The binder covers a mostly helical surface of CzrA, a bacterial metal-sensing transcriptional repressor. Leucine, methionine and cysteine side chains form a nonpolar patch there, bordered by acidic residues and arginines. The binder is a nanobody of 120 residues that reaches this surface with its loops CDR1, CDR2 and CDR3.

Target sequence: MTQGPERHAIPSDDALALVADRFRALADPLRLRLLRELMDGERSVQELVSRTGILQPSVSKHLAVLRAEGIVLRRPRGASVFYSIADPSVLELCEIVCRGLERRLSGHLEALSRPATRRSARR

Starting binder sequence: QVQLQESGGGLVQPGGSLRLSCAASGLTLSYYWASWYRQAPGKERELVATTSPIGTIIQYADSVKGRFTISRDNAKNTVSLQMNSLKPEDTAVYYCNLYSRFLRGGANYWGQGTQVTVSS

This is the structural model for those sequences.
Amino acid sequence: MTQGPERHAIPSDDALALVADRFRALADPLRLRLLRELMDGERSVQELVSRTGILQPSVSKHLAVLRAEGIVLRRPRGASVFYSIADPSVLELCEIVCRGLERRLSGHLEALSRPATRRSARR
Amino acid sequence: QVQLQESGGGLVQPGGSLRLSCAASGLTLSYYWASWYRQAPGKERELVATTSPIGTIIQYADSVKGRFTISRDNAKNTVSLQMNSLKPEDTAVYYCNLYSRFLRGGANYWGQGTQVTVSS
């Protein structure tokens, strides 16, 4: 065992590649939708298909990407397979990014708003 | 069903301490921003302290910095507020709030509140 990375505050180039892989796993709207469906607890693949409308081969493929990065856990239970959030830090990252987007979009709306049309656009 | 139950309020002398607790049920706390708000009579509800879902971001109102500490225990599904060096200006009803912007488009849960009174 050589000098450990605990002597450095900055990740090595190899560690940066691992970090990038985790961001890459999140860079897909369908995977983000699947993560949202898992917020309230574990769900089977069939439940995820039903709730998202994404075809099962695509759901399974996306879950495999998330699982490979340790973002979700796969739990067989009887005849069904369930998935759940394994890494809560992923949800925190998404919340941080979404808050930043909210501020940017709100700033745009404030700069452009004051027309009478703003009062009813909601859904 | 989601329920938030605050506890730990009461009457305390200036300079004293209280610890508020918020027990959450019906959800997984680590998916939510957890915050304490307070509302004094005749005033608007104001943010006191907030912590991100796993606690890497913590923010306080300027009026309570250095005196109050928010903490979360995701394993026990509880959020706490340690309040030290209490002042009469801290008198208010304190509310626990859980919020998730990303997953539920603004899921937003409030407790019923607990009274804190700082008086000699």

Residues are numbered sequentially along each chain, without an antibody numbering scheme. All structures and changes in binding here are computed, and none is measured. Each design is built on the best design so far and compared with it.

The first design has serine in place of the binder's Ile54, a CDR2 residue that rests on the target's Pro88, Ser89 and Glu92 and hydrogen-bonds to Glu92 through its backbone. Is it expected to bind more tightly or more loosely?

Prediction: More loosely. No reliable binding position emerges. Serine probably offers too little nonpolar surface to cover the target's Pro88.

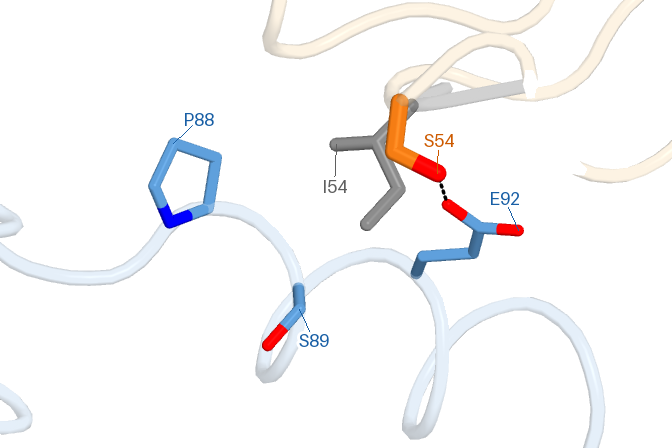
Serine in place of Ile54 near the target's Pro88, Ser89 and Glu92, with the old side chain gray, the new one orange and target residues blue. Throughout, dashed lines are the polar contacts of just the one model drawn; the text goes by what most predictions agree on, which may be fewer bonds.

The binder's Trp33, in CDR1, lies against the target's Glu95 and Arg99. Does arginine in place of Trp33 make a better binder in the model?

Prediction: No, a worse one, and its placement is uncertain. Arginine could pair with the glutamate, but may be repelled by the target's Arg99.

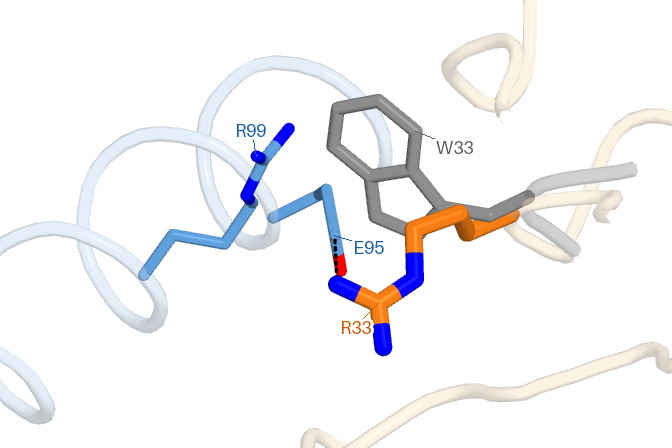
Arginine in place of Trp33, with the target's Glu95 and Arg99.

In CDR3, the binder's Tyr99 only grazes the target's Glu102. How would you characterise the computed effect of tryptophan in place of Tyr99?

Prediction: Favourable; binding improves, and the substitution is kept. Tryptophan merely brushes the target's Arg99, but the binder's Phe102 gains contact with the target's Leu35, Met39 and Leu91. The binder's Leu103 leaves the target's Leu91, and its Arg104 loses the target's Met39 and a salt bridge to Asp40. The benefit seems indirect, perhaps a reseating of the loop.

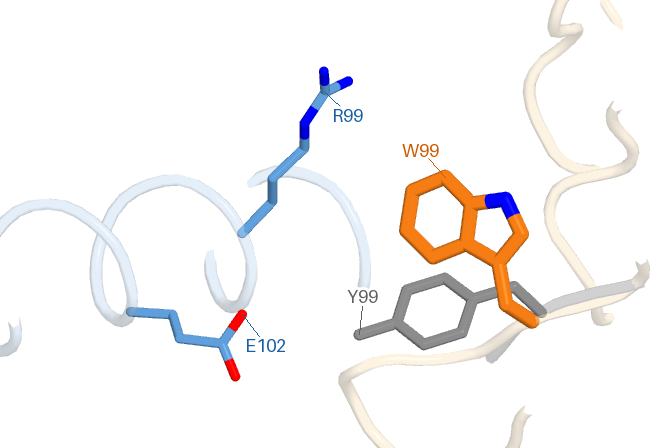
Tryptophan in place of Tyr99, with the target's Arg99 and Glu102.

The binder's Tyr32 (CDR1) has no steady target contact, while its Leu103 (CDR3) leans on the target's Met39. Does aspartate in place of Tyr32, with asparagine in place of Leu103, do anything to predicted binding?

Prediction: Yes, it weakens it greatly, leaving no dependable model of the complex. A new negative charge near an acidic surface may be unwelcome, but the two substitutions cannot be separated.

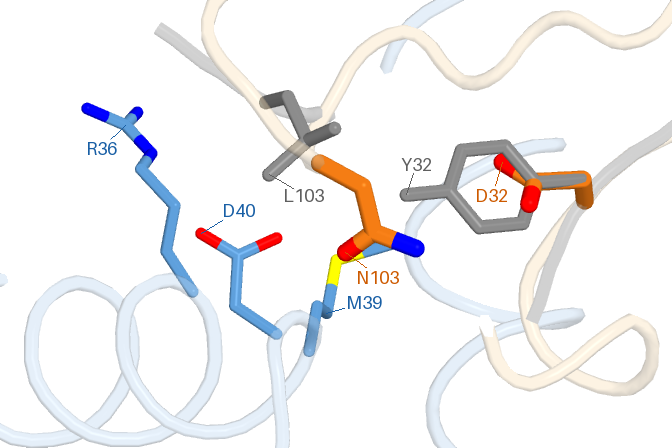
Aspartate in place of Tyr32 and asparagine in place of Leu103, laid onto the earlier design's pose beside the target's Arg36, Met39 and Asp40.

In CDR2, the binder's Ser52 touches and hydrogen-bonds to the target's Glu92, and its Leu103 still meets the target's Met39. Would a design with proline in place of Ser52 and valine in place of Leu103 be expected to lose grip?

Prediction: Yes, its grip loosens sharply, and it finds no settled position. Proline lacks serine's hydroxyl and could distort CDR2, though valine may also contribute.

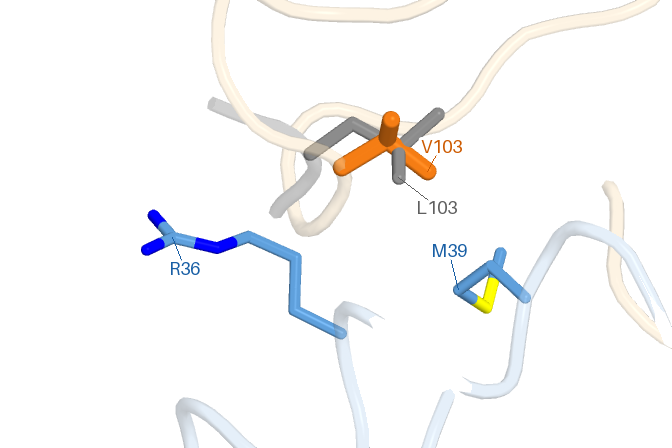
Valine in place of Leu103, with the target's Arg36 and Met39.

The binder's Ser100, in CDR3, hydrogen-bonds to the target's Glu95. Is a design with asparagine in place of Ser100 a tighter or a looser binder in the model?

Prediction: Far looser, with no trustworthy placement. Asparagine can also donate hydrogen bonds, so its extra bulk or different geometry is the likelier problem.

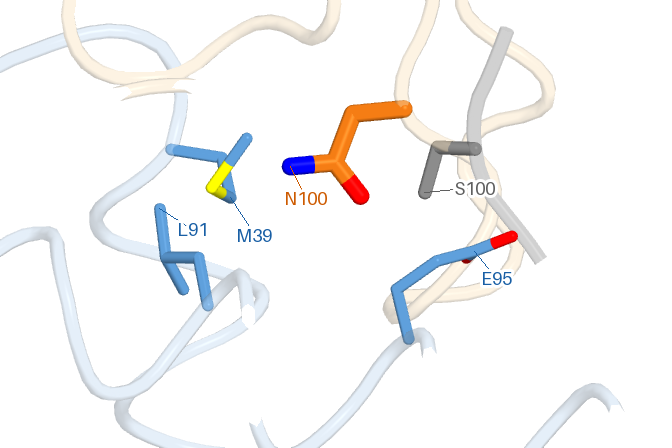
Asparagine in place of Ser100, with the target's Met39, Leu91 and Glu95.

The binder's Tyr31, in CDR1, nestles among the target's Met39, Ile85, Pro88 and Leu91. With leucine in place of Tyr31, should we expect tighter or looser binding?

Prediction: Much looser, and the complex is no longer modelled with confidence. Nonpolar character alone seems insufficient; leucine lacks the reach, flat ring and hydroxyl of tyrosine.

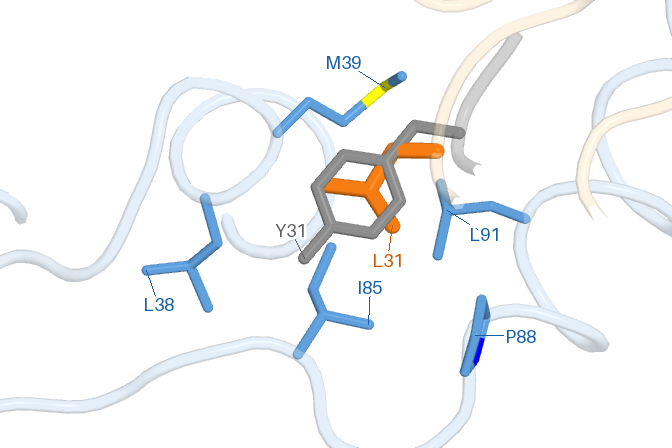
Leucine in place of Tyr31, with the target's Met39, Ile85, Pro88 and Leu91.

The binder's Ile57 (CDR2) touches the target's Ile96. Its Phe102 (CDR3) sits among the target's Leu32, Leu35, Arg36, Met39, Leu91, Cys94, Glu95 and Cys98, with backbone hydrogen bonds to Arg36 and Glu95. Does leucine in place of both Ile57 and Phe102 make a better predicted binder?

Prediction: No, a far worse one, without a reliable position. Losing the well-surrounded ring is the likelier cause, although this pair does not isolate it.

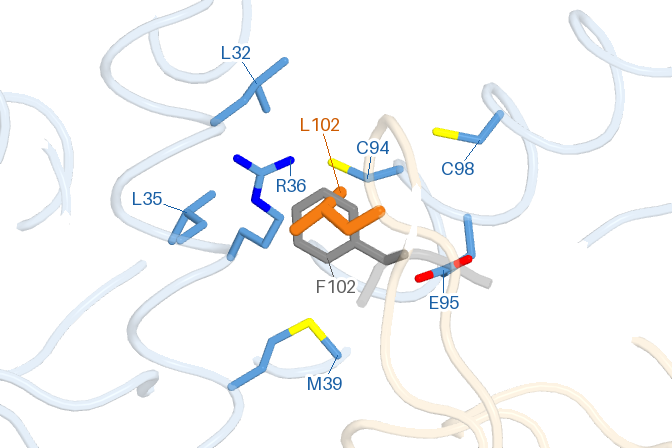
Leucine in place of Phe102, with target residues including Leu32, Leu35, Met39, Cys94 and Cys98.

What is the computed effect of asparagine in place of the binder's Tyr31, the ring against the target's Met39, Ile85, Pro88 and Leu91?

Prediction: Strongly unfavourable; binding suffers and the placement becomes doubtful. Neither a small polar side chain nor leucine stands in for tyrosine, which suggests that its size and shape matter.

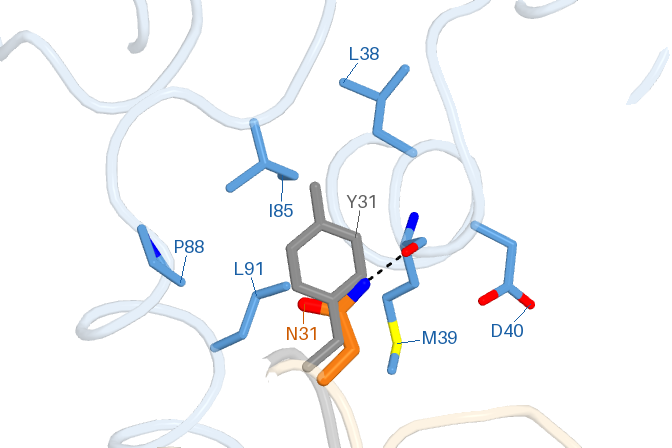
Asparagine in place of Tyr31, with the target's Met39, Ile85, Pro88 and Leu91.

The binder's Leu103 contacts just the target's Met39. Does glycine in place of Leu103 alter predicted binding at all?

Prediction: Yes, it strengthens it, and glycine is carried forward. It only skims the target's Arg36, Met39 and Glu95. In CDR1, however, Ser30 now meets the target's Pro88, Tyr32 meets its Met39, and Trp33 hydrogen-bonds to its Glu95, while the binder's Phe102 stops packing against that glutamate. Glycine may free room or allow a turn that is harder for leucine, asparagine or valine.

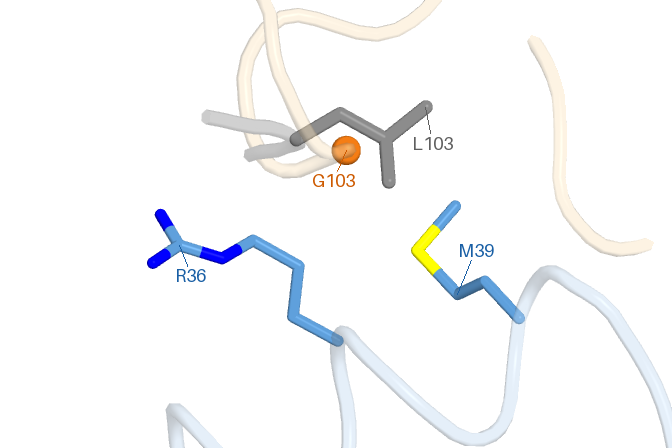
Glycine in place of Leu103, with the target's Arg36 and Met39.

The binder's Ser100 and the backbone of its Arg101 hydrogen-bond to the target's Glu95. Arg101 also lies along the target's Cys98 and like-charged Arg99, and forms a salt bridge with its Glu102. Would tyrosine in place of Ser100, with lysine in place of Arg101, loosen the modelled grip?

Prediction: Yes, greatly, and no convincing arrangement remains. Lysine keeps the charge, so crowding by tyrosine is plausible and fits the earlier result with asparagine, but lysine's share is unknown.

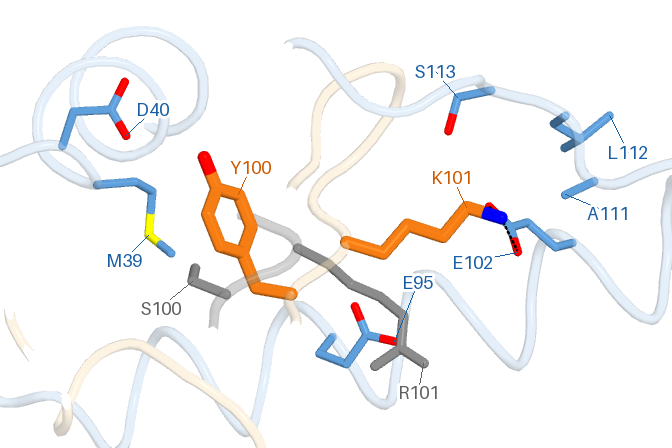
Tyrosine in place of Ser100 and lysine in place of Arg101, with target residues including Met39, Asp40, Glu95 and Glu102.

The binder's Trp33 touches and hydrogen-bonds to the target's Glu95, and its Pro53, in CDR2, rests on the target's Glu92. Is a design with serine in place of Trp33 and valine in place of Pro53 expected to be tighter or looser?

Prediction: Tighter, and both substitutions are kept. Serine hardly reaches the target's Glu95, but valine contacts its Pro88, Leu91 and Glu92 and adds a backbone hydrogen bond to Glu92, using an amide hydrogen that proline lacks. The binder's Arg101 gains a salt bridge to the target's Glu95, perhaps using space vacated by tryptophan, and its Tyr31 hydrogen-bonds to the backbone of the target's Ile85. The binder's Ser30, Ser52 and Ile57 lose some packing. Neither substitution can be credited alone.

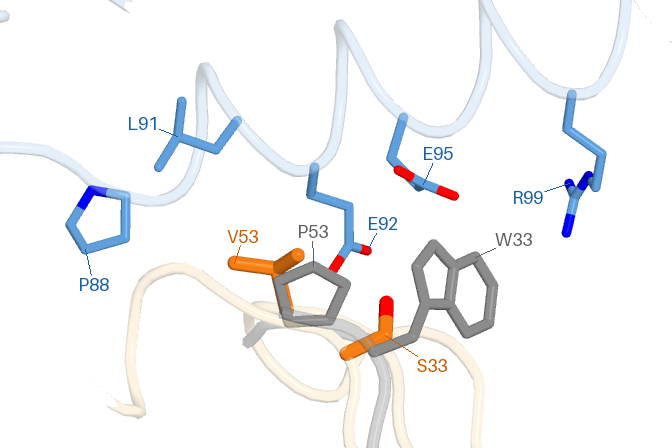
Serine in place of Trp33 and valine in place of Pro53, with the target's Pro88, Leu91, Glu92, Glu95 and Arg99.

The binder's Phe102 now contacts the target's Leu32, Leu35, Arg36, Met39, Leu91, Cys94 and Cys98, with a backbone hydrogen bond to Glu95. Does valine in place of Phe102 give tighter or looser binding in the model?

Prediction: Looser. Valine reaches only the target's Met39 and Cys94, the backbone bond disappears, and the binder's Val53 loses the target's Leu91. Valine is probably too small to fill this pocket.

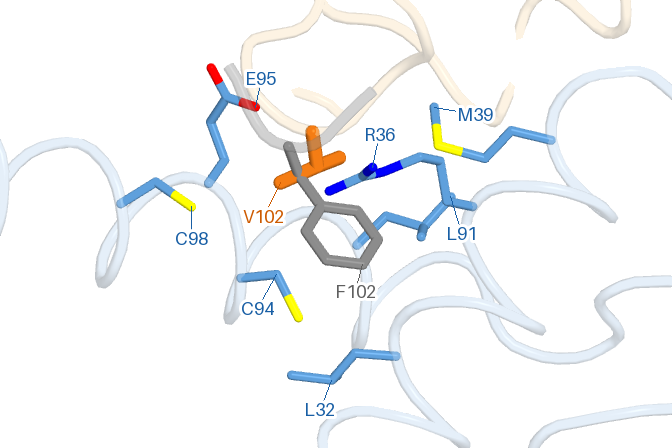
Valine in place of Phe102, with target residues including Leu32, Met39, Leu91, Cys94 and Cys98.

The binder's Ile57 now only brushes the target's Glu92 and Arg99. Does phenylalanine in place of Ile57 make a better predicted binder?

Prediction: No, it is about the same, and isoleucine stays. The ring finds no lasting contact, suggesting that this position is peripheral. The binder's Arg104 comes near the target's like-charged Arg36 without evident cost.

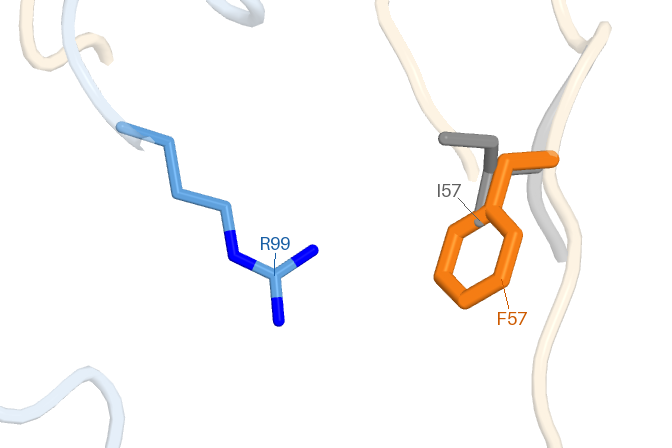
Phenylalanine in place of Ile57, with the target's Arg99.

The binder's Arg101 lies along the target's Glu95, Cys98, Arg99 and Glu102, forming salt bridges with both glutamates and a backbone hydrogen bond to Glu95. How would you describe the computed effect of proline in place of Arg101?

Prediction: Very unfavourable; binding suffers and the binder shifts. Proline touches the target's Cys94, Glu95 and Cys98, but has neither the charge nor the amide hydrogen for arginine's bonds, which probably explains the loss. The binder's Phe102 also loses the target's Leu35 and Cys98 and its bond to Glu95. New hydrogen bonds to that glutamate from the binder's Ser33 and Val53 do not compensate.

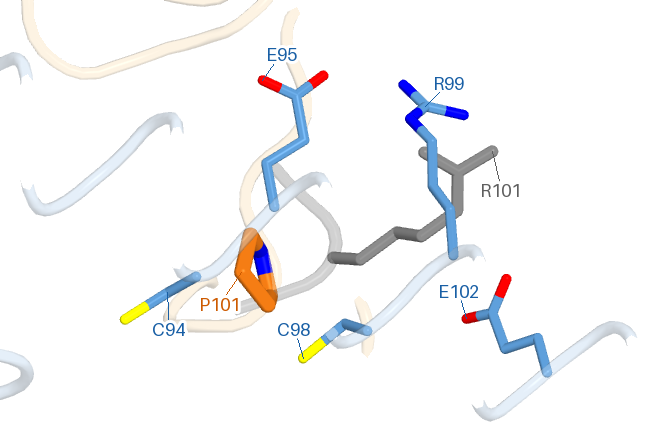
Proline in place of Arg101, with the target's Cys94, Glu95, Cys98, Arg99 and Glu102.

The binder's Ser100 now lightly touches the target's Met39 and Glu95, while its Phe102 occupies the nonpolar pocket. Does arginine in place of Ser100, with tyrosine in place of Phe102, affect predicted binding?

Prediction: Yes, it weakens it severely, and no position is reliable. Either substitution could contribute, though every larger residue tried at binder position 100 has accompanied a large loss, hinting at limited room.

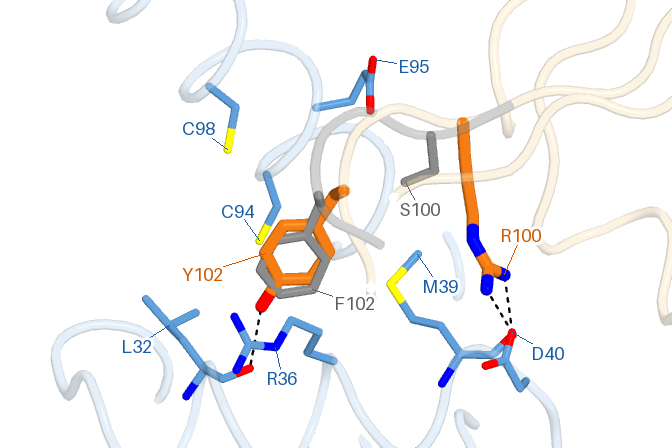
Arginine in place of Ser100 and tyrosine in place of Phe102, with target residues including Leu32, Met39, Asp40, Cys94 and Glu95.

The binder's Trp99 just grazes the target's Glu95. Would histidine in place of Trp99 be expected to loosen the grip?

Prediction: No, the grip stays about the same, and tryptophan remains. Histidine grazes the same glutamate. The contacts do not explain why it matches tryptophan here when tyrosine fell short in the starting design.

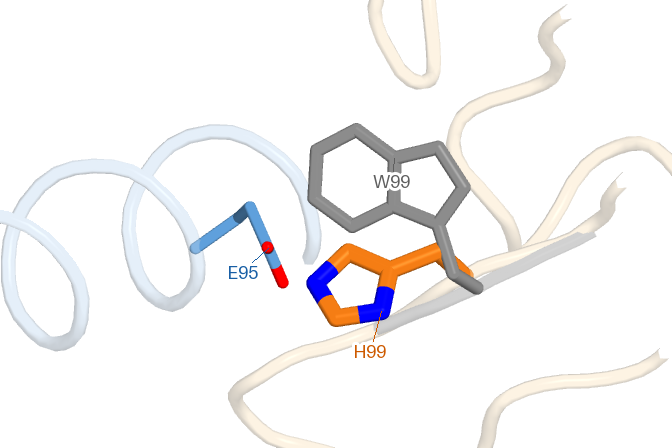
Histidine in place of Trp99, with the target's Glu95.

With the binder's Trp99 at the fringe of the target's Glu95 and its Phe102 in the pocket, is a design with glycine in place of Trp99 and tyrosine in place of Phe102 tighter or looser in the model?

Prediction: Looser. Glycine makes no steady contact. Tyrosine keeps much of the packing and hydrogen-bonds to the backbone of the target's Leu32 and Arg36, but no longer packs against its Leu32 and Leu35; the binder's Val53 loses the target's Leu91. Burying a hydroxyl or making the loop more flexible could each be responsible.

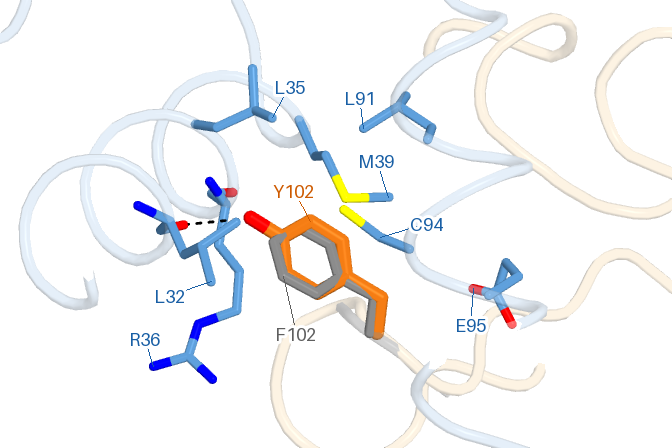
Tyrosine in place of Phe102, with target residues including Leu32, Leu35, Arg36, Met39 and Cys94.

The best design overall has serine in place of Trp33, valine in place of Pro53, tryptophan in place of Tyr99 and glycine in place of Leu103. It is predicted to bind far better than the starting design, and its interface is modelled with confidence.

Final binder sequence: QVQLQESGGGLVQPGGSLRLSCAASGLTLSYYSASWYRQAPGKERELVATTSVIGTIIQYADSVKGRFTISRDNAKNTVSLQMNSLKPEDTAVYYCNLWSRFGRGGANYWGQGTQVTVSS

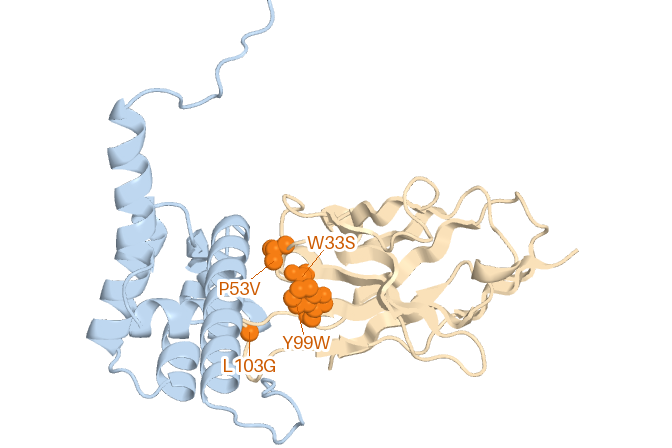
The whole final complex, with the target pale blue, the binder pale orange and side chains that differ from the start as orange spheres.

The predictions favor a binder that fills the target's nonpolar patch with rings and engages the glutamates beside it. Phenylalanine at binder position 102 suits the pocket lined by the target's Leu32, Leu35, Met39, Leu91, Cys94 and Cys98, and tyrosine at 31 suits its Met39, Ile85 and Leu91. Arginine at binder position 101 pairs with the target's Glu95 and Glu102. In CDR2, Val53 and Ile54 cover the target's Pro88, while their backbones and the binder's Ser52 and Thr56 hydrogen-bond to the target's Glu92.

Around these anchors, the predictions favor small binder residues: serine at 100, glycine at 103 and, alongside Val53, serine at 33. Position 99 accepts tryptophan or histidine, and 57 isoleucine or phenylalanine. They argue against shrinking the binder's side chains at 31, 54 or 102, enlarging the one at 100, and placing arginine at 33 or proline at 101.